# Mutating a minibinder against a turtle C-type lectin domain

The target is a C-type lectin domain-containing protein from Testudines.

Target sequence: ASYRHKLRTQAANSTALCPPAGPACPDGWMGYRGKCYYFSEAEGNWNNSQSQCSALSASLAGIDSEQEMTFLLRHKDAHDHWIGLRREQGQPWKWTNGTEFNHLFQIRGGGDCAYLNDEKGVSSSRCYMGRRWICTKPEVYVMGKGTALEGSSK

Starting minibinder sequence: MSDEMFKEQLGKANLEKILKANGMSDEDIQEFQDIMMEFHRSRDAEDLKEKLKKFLSEDDLEKVAELAKRKGPSSVLDLILNILEARAKQ

Predicted complex (target, then binder):
């Protein structure tokens, strides 16, 4: 009876989100609105930073909303951090997933790689400069083998 | 950042192009690179300001020294290159 009650309660509470039994983000990552964020303590150029995120099954951070921007700026320290926004010389800005930048925010400076600045939001600079970086990946719901939670659920 | 990684930044073709466009000789470029490596190791903003006097105006030196007190060597290098690139286009 108590086992059925607990199982029934779990199932009822999870209809919208299918909540996992364990944590949604790894240790050392910060969760926000369905994404996990990692703020590096090391520095690297833009390409090295993307490789480091890929090694963690993540990407340099994509920013999809003003709320996400506010969250990142509030929680980063004073260091500049690469984000997943880059352009080829003379081409439009693109996110690491190939999506063209939608002009959600101003990108200051004349560089080809974008970063978060503690004073003014998003700036750009030469891609070979060393900066810290922010990785992001979707939160993962773990319901056991056979659940349809491949990729992000948000 | 390691000495090797910062030295690699100082050897980029884009950096050399900007320095040459400002009339710097190969000897000036080497001197600039040595100054920046020294700053990378010491983090001494006033020493950097003094050593860069032959390359930058007093107003630009103040901006560089102020940033050097708050940001790491790569950010300082990026600022210097932005200043020099803007001058070369005038």
């Amino acid at each position: 009876a108590s086992y059925r009650h607990k199982l029934r309660t779990q199932a009822a509470n999870s209809t919208a989100l299918c909540p996992p039994a364990g944590p949604a983000c790894p240790d050392g990552w910060m969760g926000y609105r369905g994404k996990c964020y990692y703020f590096s303590e090391a520095e690297g150029n833009w390409n090295n930073s993307q490789s480091q995120c890929s090694a963690l099954s993540a990407s340099l951070a994509g920013i999809d909303s003003e709320q996400e921007m506010t969250f990142l700026l509030r929680h980063k320290d004073a260091h500049d951090h690469w984000i997943g926004l880059r352009r080829e010389q003379g081409q439009p800005w693109k996110w690491t997933n190939g999506t063209e930048f939608n002009h959600l925010f101003q990108i200051r400076g004349g560089g080809d790689c974008a970063y978060l600045n503690d004073e003014k939001g998003v700036s750009s600079s030469r891609c070979y400069m060393g900066r810290r970086w922010i990785c992001t990946k979707p939160e993962v719901y773990v319901m056991g083998k056979g659940t349809a939670l491949e990729g992000s659920s948000k | 950042m390691s000495d090797e990684m910062f030295k690699e930044q100082l050897g980029k073709a884009n950096l050399e192009k900007i320095l040459k466009a400002n009339g710097m000789s190969d000897e000036d470029i080497q001197e600039f690179q040595d100054i920046m490596m020294e700053f990378h190791r010491s983090r001494d903003a006033e020493d950097l300001k003094e050593k860069l006097k032959k390359f930058l105006s007093e107003d630009d030196l103040e901006k560089v020294a102020e940033l050097a007190k708050r940001k790491g060597p790569s950010s300082v290098l990026d600022l210097i290159l932005n200043i020099l690139e803007a001058r070369a286009k005038q």

All structures and effects described here come from a structure prediction model, and real binding may differ.

## Met5→Leu, Asn14→Glu and Asn82→Asp

In the starting binder, Met5 grazes the target's Glu43 and Gly44. Binder Asn14 and Asn82 hydrogen-bond to target Arg126, with Asn14 also bonding to neighboring Tyr128.

The mutant is predicted to improve binding and becomes the baseline, the design that later mutants build on. Glu14 and Asp82 both form salt bridges with Arg126, and Glu14 keeps the Tyr128 bond, while Leu5 only brushes Glu43. Pairing acids with the positive arginine probably helps, though no mutation is tested alone.

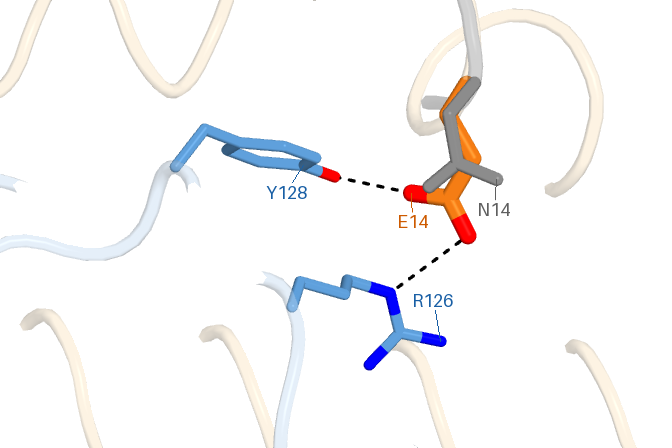
Asn14→Glu beside target Arg126 and Tyr128, with the old side chain gray, the new one orange and target residues blue. Dashes in these pictures mark polar contacts in a single prediction; the text counts only contacts that most of the models share.

## Leu15→Tyr and Lys71→Tyr

Binder Leu15 lightly contacts target Tyr128, and Lys71, in a binder loop, forms a salt bridge with target Asp80.

This pair is predicted to be very damaging. The model cannot place the binder reliably, so any explanation is tentative, but tyrosine adds bulk at both sites and removes a charge suited to Asp80.

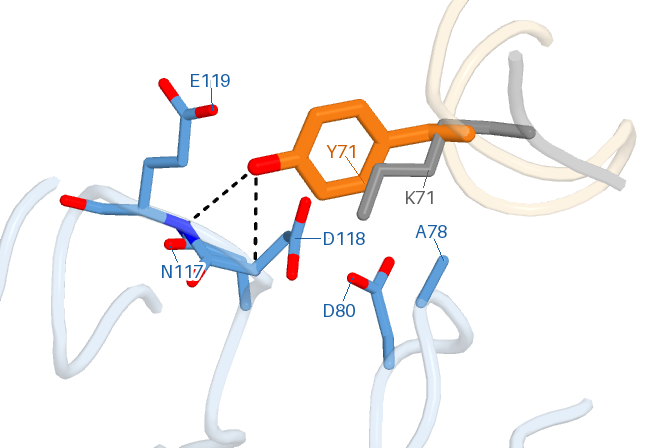
Lys71→Tyr near target Asp80, Asp118 and Glu119.

## Glu14→Ile, Lys71→Arg and Asp82→Leu

Binder Glu14 and Asp82 pair with target Arg126, and Lys71 with target Asp80.

By the model, this mutant is far less likely to bind. No dependable pose emerges. Arg71 preserves the positive charge, so suspicion falls on the hydrophobic replacements, which cannot pair with Arg126.

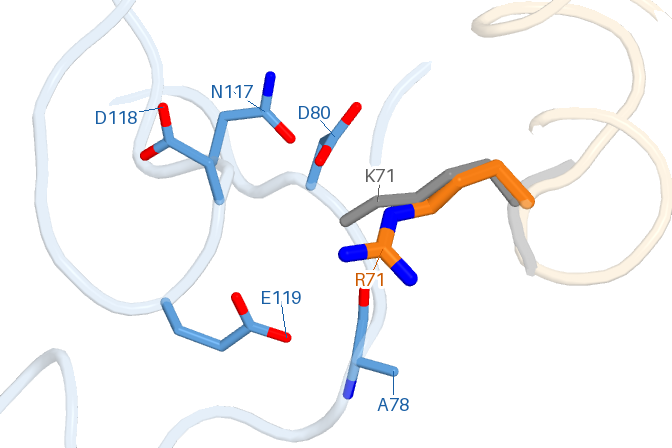
Lys71→Arg, overlaid on the baseline pose, near target Asp80 and Asp118.

## Met1→Leu, Leu81→Trp and Glu85→Asp

Binder Met1 rests on target Glu43 and Gly130. On the binder's sixth helix, Leu81 lies against target Arg126 and Glu85 forms a salt bridge with it.

The changes are predicted to destabilize the complex severely. Leu1 adds contact with target Gly44 and Trp81 reaches target Tyr128, but Asp85 loses Arg126, and binder Glu14 lets go of both Arg126 and Tyr128. The large tryptophan may displace Glu14, while aspartate seems too short.

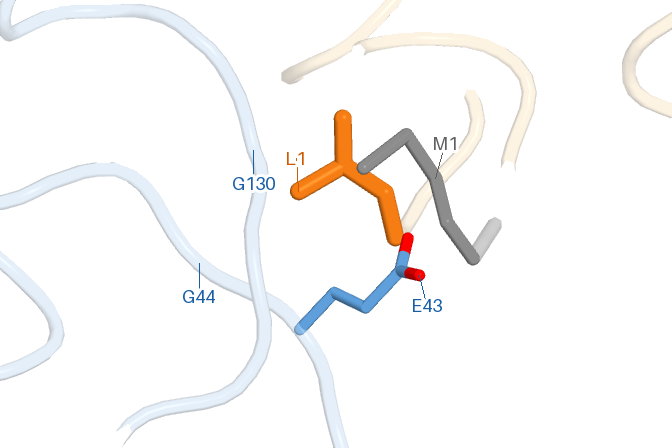
Met1→Leu beside target Glu43, Gly44 and Gly130.

## Met1→Val, Lys12→Arg and Lys71→Glu

Binder Met1 sits on target Glu43 and Gly130, Lys12 leans on target Tyr128, and Lys71 pairs with target Asp80.

Binding is predicted to be strongly impaired. Val1 and Arg12 preserve the packing, and Val1 adds a backbone hydrogen bond to Glu43. Glu71, however, puts a negative charge beside Asp80, making repulsion the likeliest cause.

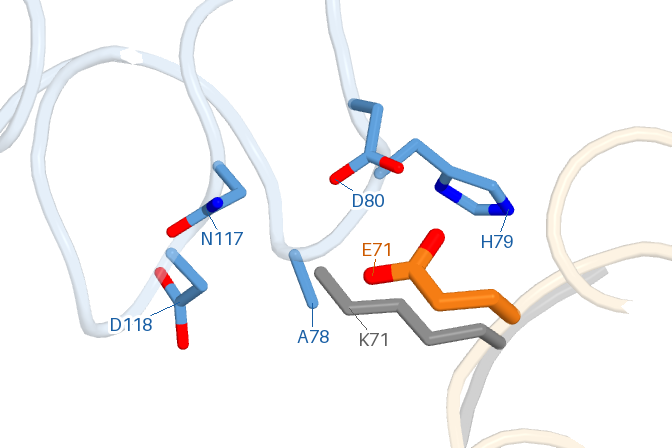
Lys71→Glu near target Asp80 and Asp118.

## Glu14→Asp and Asp78→Thr

Binder Glu14 holds target Arg126 and Tyr128. Asp78, on the sixth helix, forms salt bridges with target Arg126 and Arg131, hydrogen-bonds to Ser125 and touches Met129.

The model finds this mutant less likely to bind. Asp14 keeps glutamate's contacts, but Thr78 manages only a hydrogen bond to Arg131. Its short, branched side chain probably reaches too little of the site.

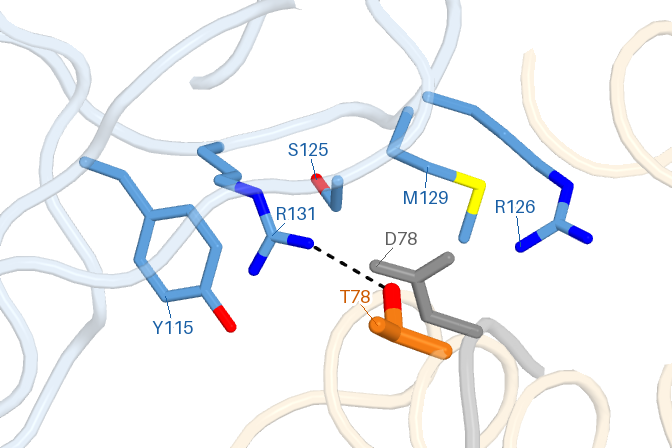
Asp78→Thr among target Ser125, Arg126, Met129 and Arg131.

## Gln9→Met, Lys54→Pro and Asp78→Asn

Binder Gln9, on the first helix, lies against target Met129 and hydrogen-bonds to the Gly130 backbone. Lys54 has no lasting target contact, while Asp78 links target Arg126 and Arg131.

These mutations are predicted to stabilize the complex, and all enter the baseline. Asn78 trades the salt bridges for hydrogen bonds with Arg126, including its backbone, and fits against target Ser125 and Met129. Met9 keeps only the Met129 packing, and Pro54 stays off the interface. Hydrogen-bond geometry may matter more than charge at 78, though the credit cannot be separated.

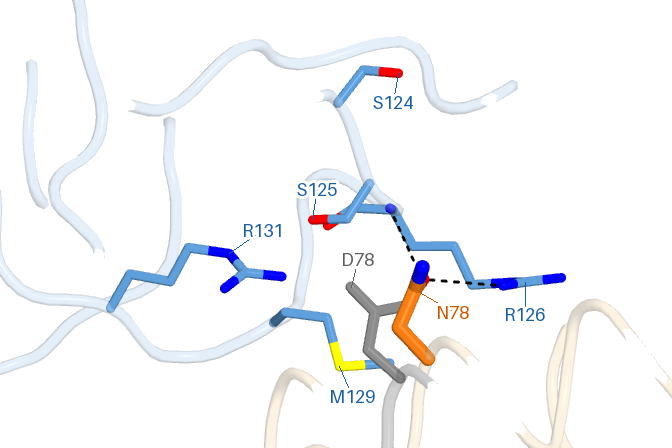
Asp78→Asn among target Ser125, Arg126, Met129 and Arg131.

## Leu15→Val, Arg70→Tyr and Asp82→Tyr

Binder Leu15 skims target Tyr128. Arg70 forms a salt bridge with target Glu119, and Asp82 with target Arg126.

The combination is predicted to be highly damaging, and the binder's placement becomes uncertain. Neutral tyrosines cannot sustain either salt bridge, which may explain the loss.

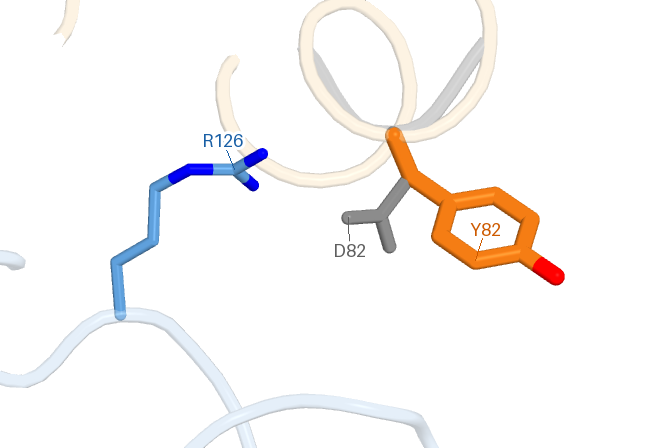
Asp82→Tyr, overlaid on the baseline pose, beside target Arg126.

## Lys12→Gln, Leu77→Lys and Asn78→Asp

Binder Lys12 rests on target Tyr128, Leu77 on target Met129, and Asn78 bonds to target Arg126.

This mutant is much less likely to bind, by the model, which finds no convincing arrangement. Earlier baselines accommodate Asp78, so a stronger suspect is Lys77, a charge where leucine meets a hydrophobic methionine.

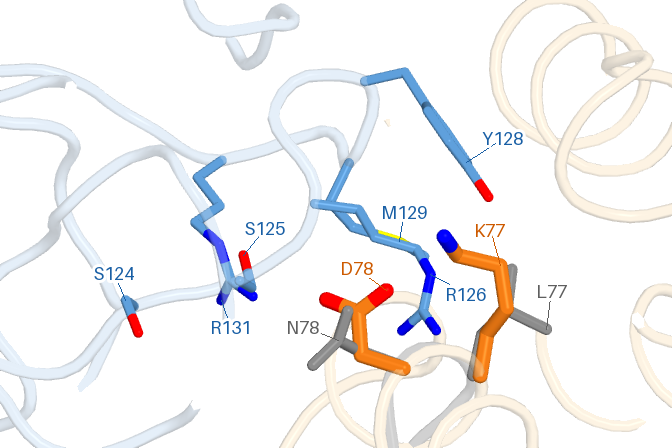
Asn78→Asp and Leu77→Lys, overlaid on the baseline pose, near target Arg126, Met129 and Arg131.

## Met9→Phe, Glu14→Met and Leu15→Glu

Binder Met9 contacts target Met129, Glu14 engages target Arg126 and Tyr128, and Leu15 grazes that tyrosine.

The mutations are predicted to impair binding greatly. Phe9 spreads across target Asn45, Tyr128, Met129 and Gly130, but Met14 and Glu15 make no lasting contact. Binder Glu16 takes over the bonds to Arg126 and Tyr128, suggesting that the second helix rearranges unfavorably.

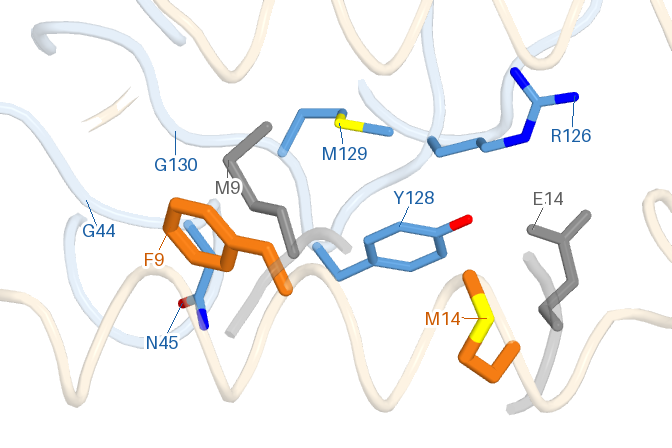
Met9→Phe and Glu14→Met near target Asn45, Arg126, Tyr128 and Met129.

## Ile35→Val and Ser75→Asn

Binder Ile35, on the third helix, lies off the interface. Ser75, on the sixth, hydrogen-bonds to target Asp80 and Arg131.

The pair is predicted to be advantageous and is carried forward. Asn75 keeps both partners and also reaches target Tyr115, although binder Lys71 loses its bridge to Asp80. The longer amide, able to donate and accept hydrogen bonds, plausibly suits this polar cluster. Val35 makes no contact but could act indirectly.

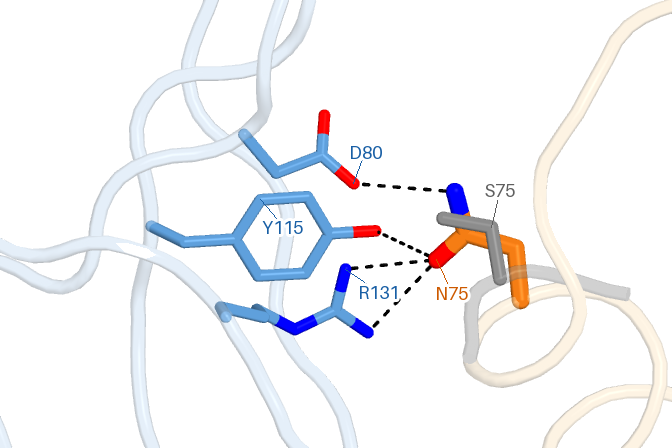
Ser75→Asn with target Asp80, Tyr115 and Arg131.

## Glu14→Arg and Asn75→Leu

Binder Glu14 pairs with target Arg126, and Asn75 ties together target Asp80, Tyr115 and Arg131.

The predicted result is a greatly destabilized complex with no trustworthy pose. Arg14 would presumably repel Arg126, and leucine's side chain cannot hydrogen-bond.

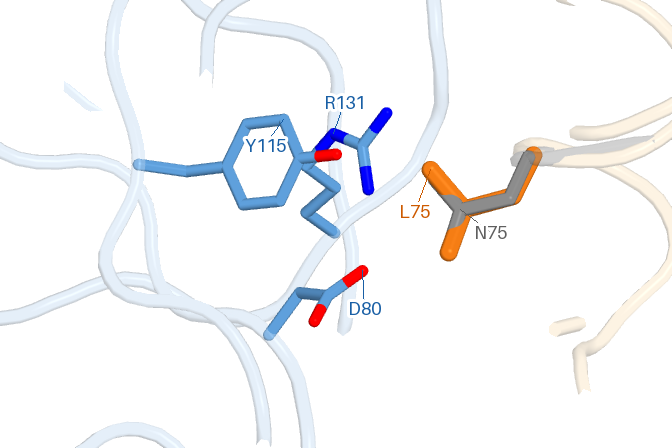
Asn75→Leu, overlaid on the baseline pose, near target Asp80, Tyr115 and Arg131.

## Glu8→Ala, Lys12→Leu and Leu77→Val

Binder Glu8 brushes target Asn45, while Lys12 and Leu77 rest on target Tyr128 and Met129, respectively.

The model expects heavily impaired binding. Leu12 and Val77 keep their partners, but Ala8 loses contact, binder Leu5 leaves target Glu43, and Glu14 drops its hydrogen bond to Tyr128. These modest shifts do not clearly explain so large an effect.

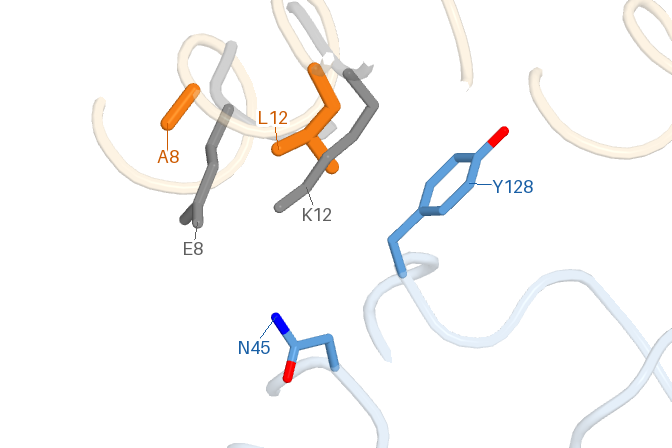
Lys12→Leu and Glu8→Ala near target Tyr128 and Asn45.

## Met1→Leu, Leu81→Val and Glu85→Lys

Binder Met1 contacts target Glu43 and Gly130, while Leu81 and Glu85 flank target Arg126.

Together the changes are predicted to be severely damaging, leaving the pose unresolved. Lys85 probably turns attraction to Arg126 into repulsion, and the smaller Val81 may cover it less well.

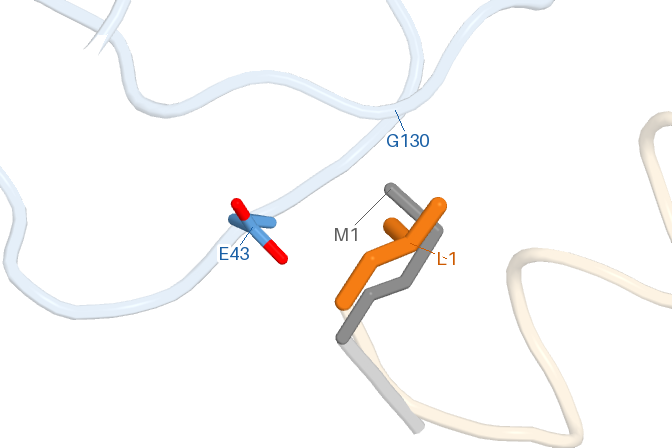
Met1→Leu, overlaid on the baseline pose, beside target Glu43 and Gly130.

## Lys12→Asp, Glu14→Asp and Asn78→Gln

Binder Lys12 and Glu14 both touch target Tyr128. Glu14 and Asn78 bond to target Arg126, and Asn78 also meets Ser125 and Met129.

This mutant is predicted to destabilize the complex. Both aspartates retain the old contacts, but Gln78 loses Met129 and its own backbone's bond to Arg126, and binder Asn75 releases target Tyr115. Glutamine may be too long here.

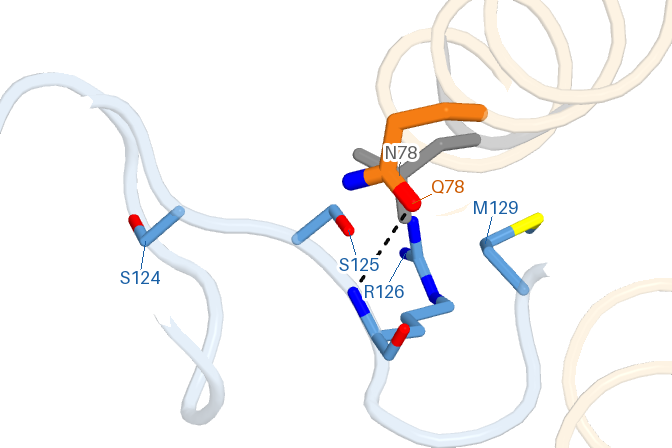
Asn78→Gln among target Ser125, Arg126 and Met129.

## Met9→Gln, Ile18→Leu and Arg70→Glu

Binder Met9 lies on target Met129. In this baseline, Ile18 and Arg70 only skim target Arg126 and Glu119, respectively.

Binding becomes far less likely, by the model. Gln9 regains its bond to the target Gly130 backbone, Leu18 still grazes Arg126, and Glu70 loses contact. Binder Glu14 and Asn75 also shed polar bonds. Since Gln9 appears in earlier baselines, repulsion between Glu70 and Glu119 is a more plausible cause.

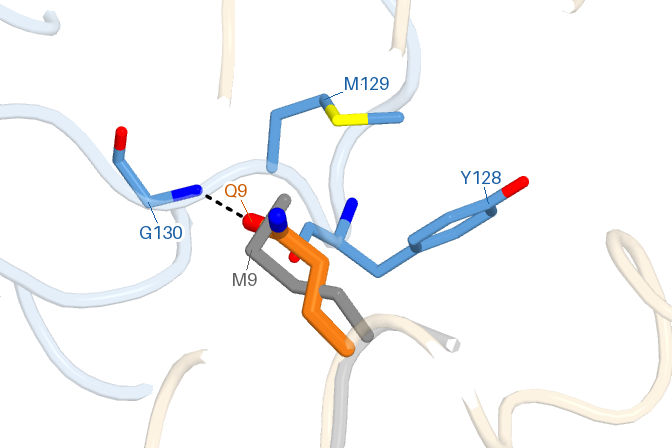
Met9→Gln near target Tyr128, Met129 and Gly130.

## Glu14→Asp, Lys71→Leu and Leu77→Ile

Binder Glu14 holds target Arg126 and Tyr128, Lys71 now pairs with target Asp118, and Leu77 meets target Met129.

The mutant is predicted to be very damaging. The binder shifts, Leu71 finds no partner, and Asp14 loses Arg126, though Ile77 stays on Met129. Asp14 keeps that salt bridge in other mutants, so removing the lysine's charge may be what unsettles the pose.

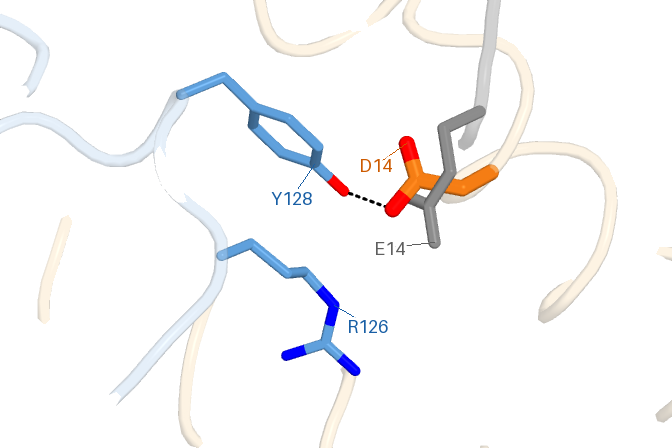
Glu14→Asp beside target Arg126 and Tyr128.

## Leu15→Lys, Leu77→Phe and Glu85→Ala

Binder Leu15 grazes target Tyr128, Leu77 sits against target Met129, and Glu85 pairs with target Arg126.

The model predicts sharply impaired binding and offers no reliable pose. Ala85 removes an acid from Arg126, and Phe77 may crowd Met129, but neither effect is isolated.

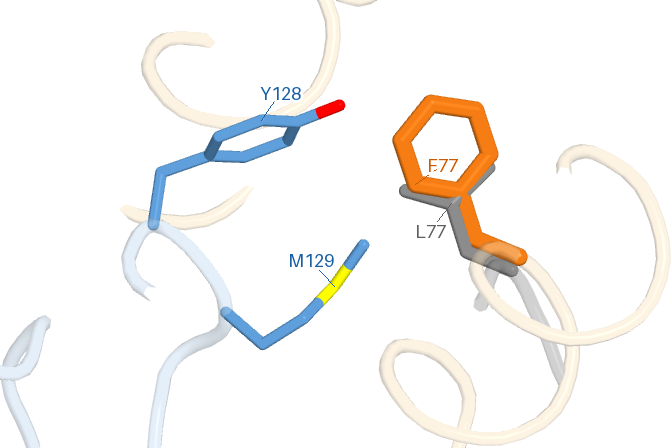
Leu77→Phe, overlaid on the baseline pose, near target Tyr128 and Met129.

## What this target wants from a binder

The best design carries Met5→Leu, Gln9→Met, Asn14→Glu, Ile35→Val, Lys54→Pro, Ser75→Asn, Asp78→Asn and Asn82→Asp. The model is confident in its interface and finds it far more likely to bind than the starting design.

Final sequence: MSDELFKEMLGKAELEKILKANGMSDEDIQEFQDVMMEFHRSRDAEDLKEKLKPFLSEDDLEKVAELAKRKGPSNVLNLILDILEARAKQ

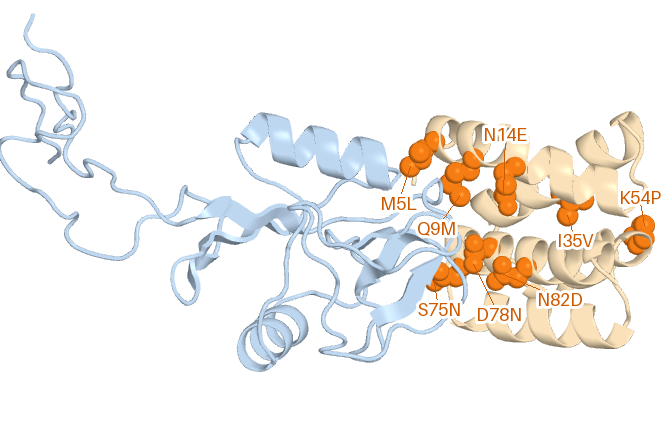
The final complex, with the target pale blue, the binder pale orange and side chains that differ from the start as orange spheres.

The predictions favor surrounding the target's loop residue Arg126 with acids, namely binder Glu14, Asp82 and Glu85, with Leu81 packed alongside. They favor asparagine at binder position 78, bonding to Arg126, and at 75, joining target Asp80, Tyr115 and Arg131.

Packing completes the modelled interface: binder Met9, Ser74 and Leu77 on target Met129, Lys12 on target Tyr128, and Met1 and Leu5 on target Glu43. Positive side chains at binder positions 70 and 71 suit the target's acidic Asp80, Asp118 and Glu119.

Because mutations come in groups, individual blame is uncertain. Still, the predictions argue against placing like charges together, replacing the acids or asparagines with hydrophobic residues, and changing binder leucines 15, 77 or 81, even when a larger side chain touches more of the target.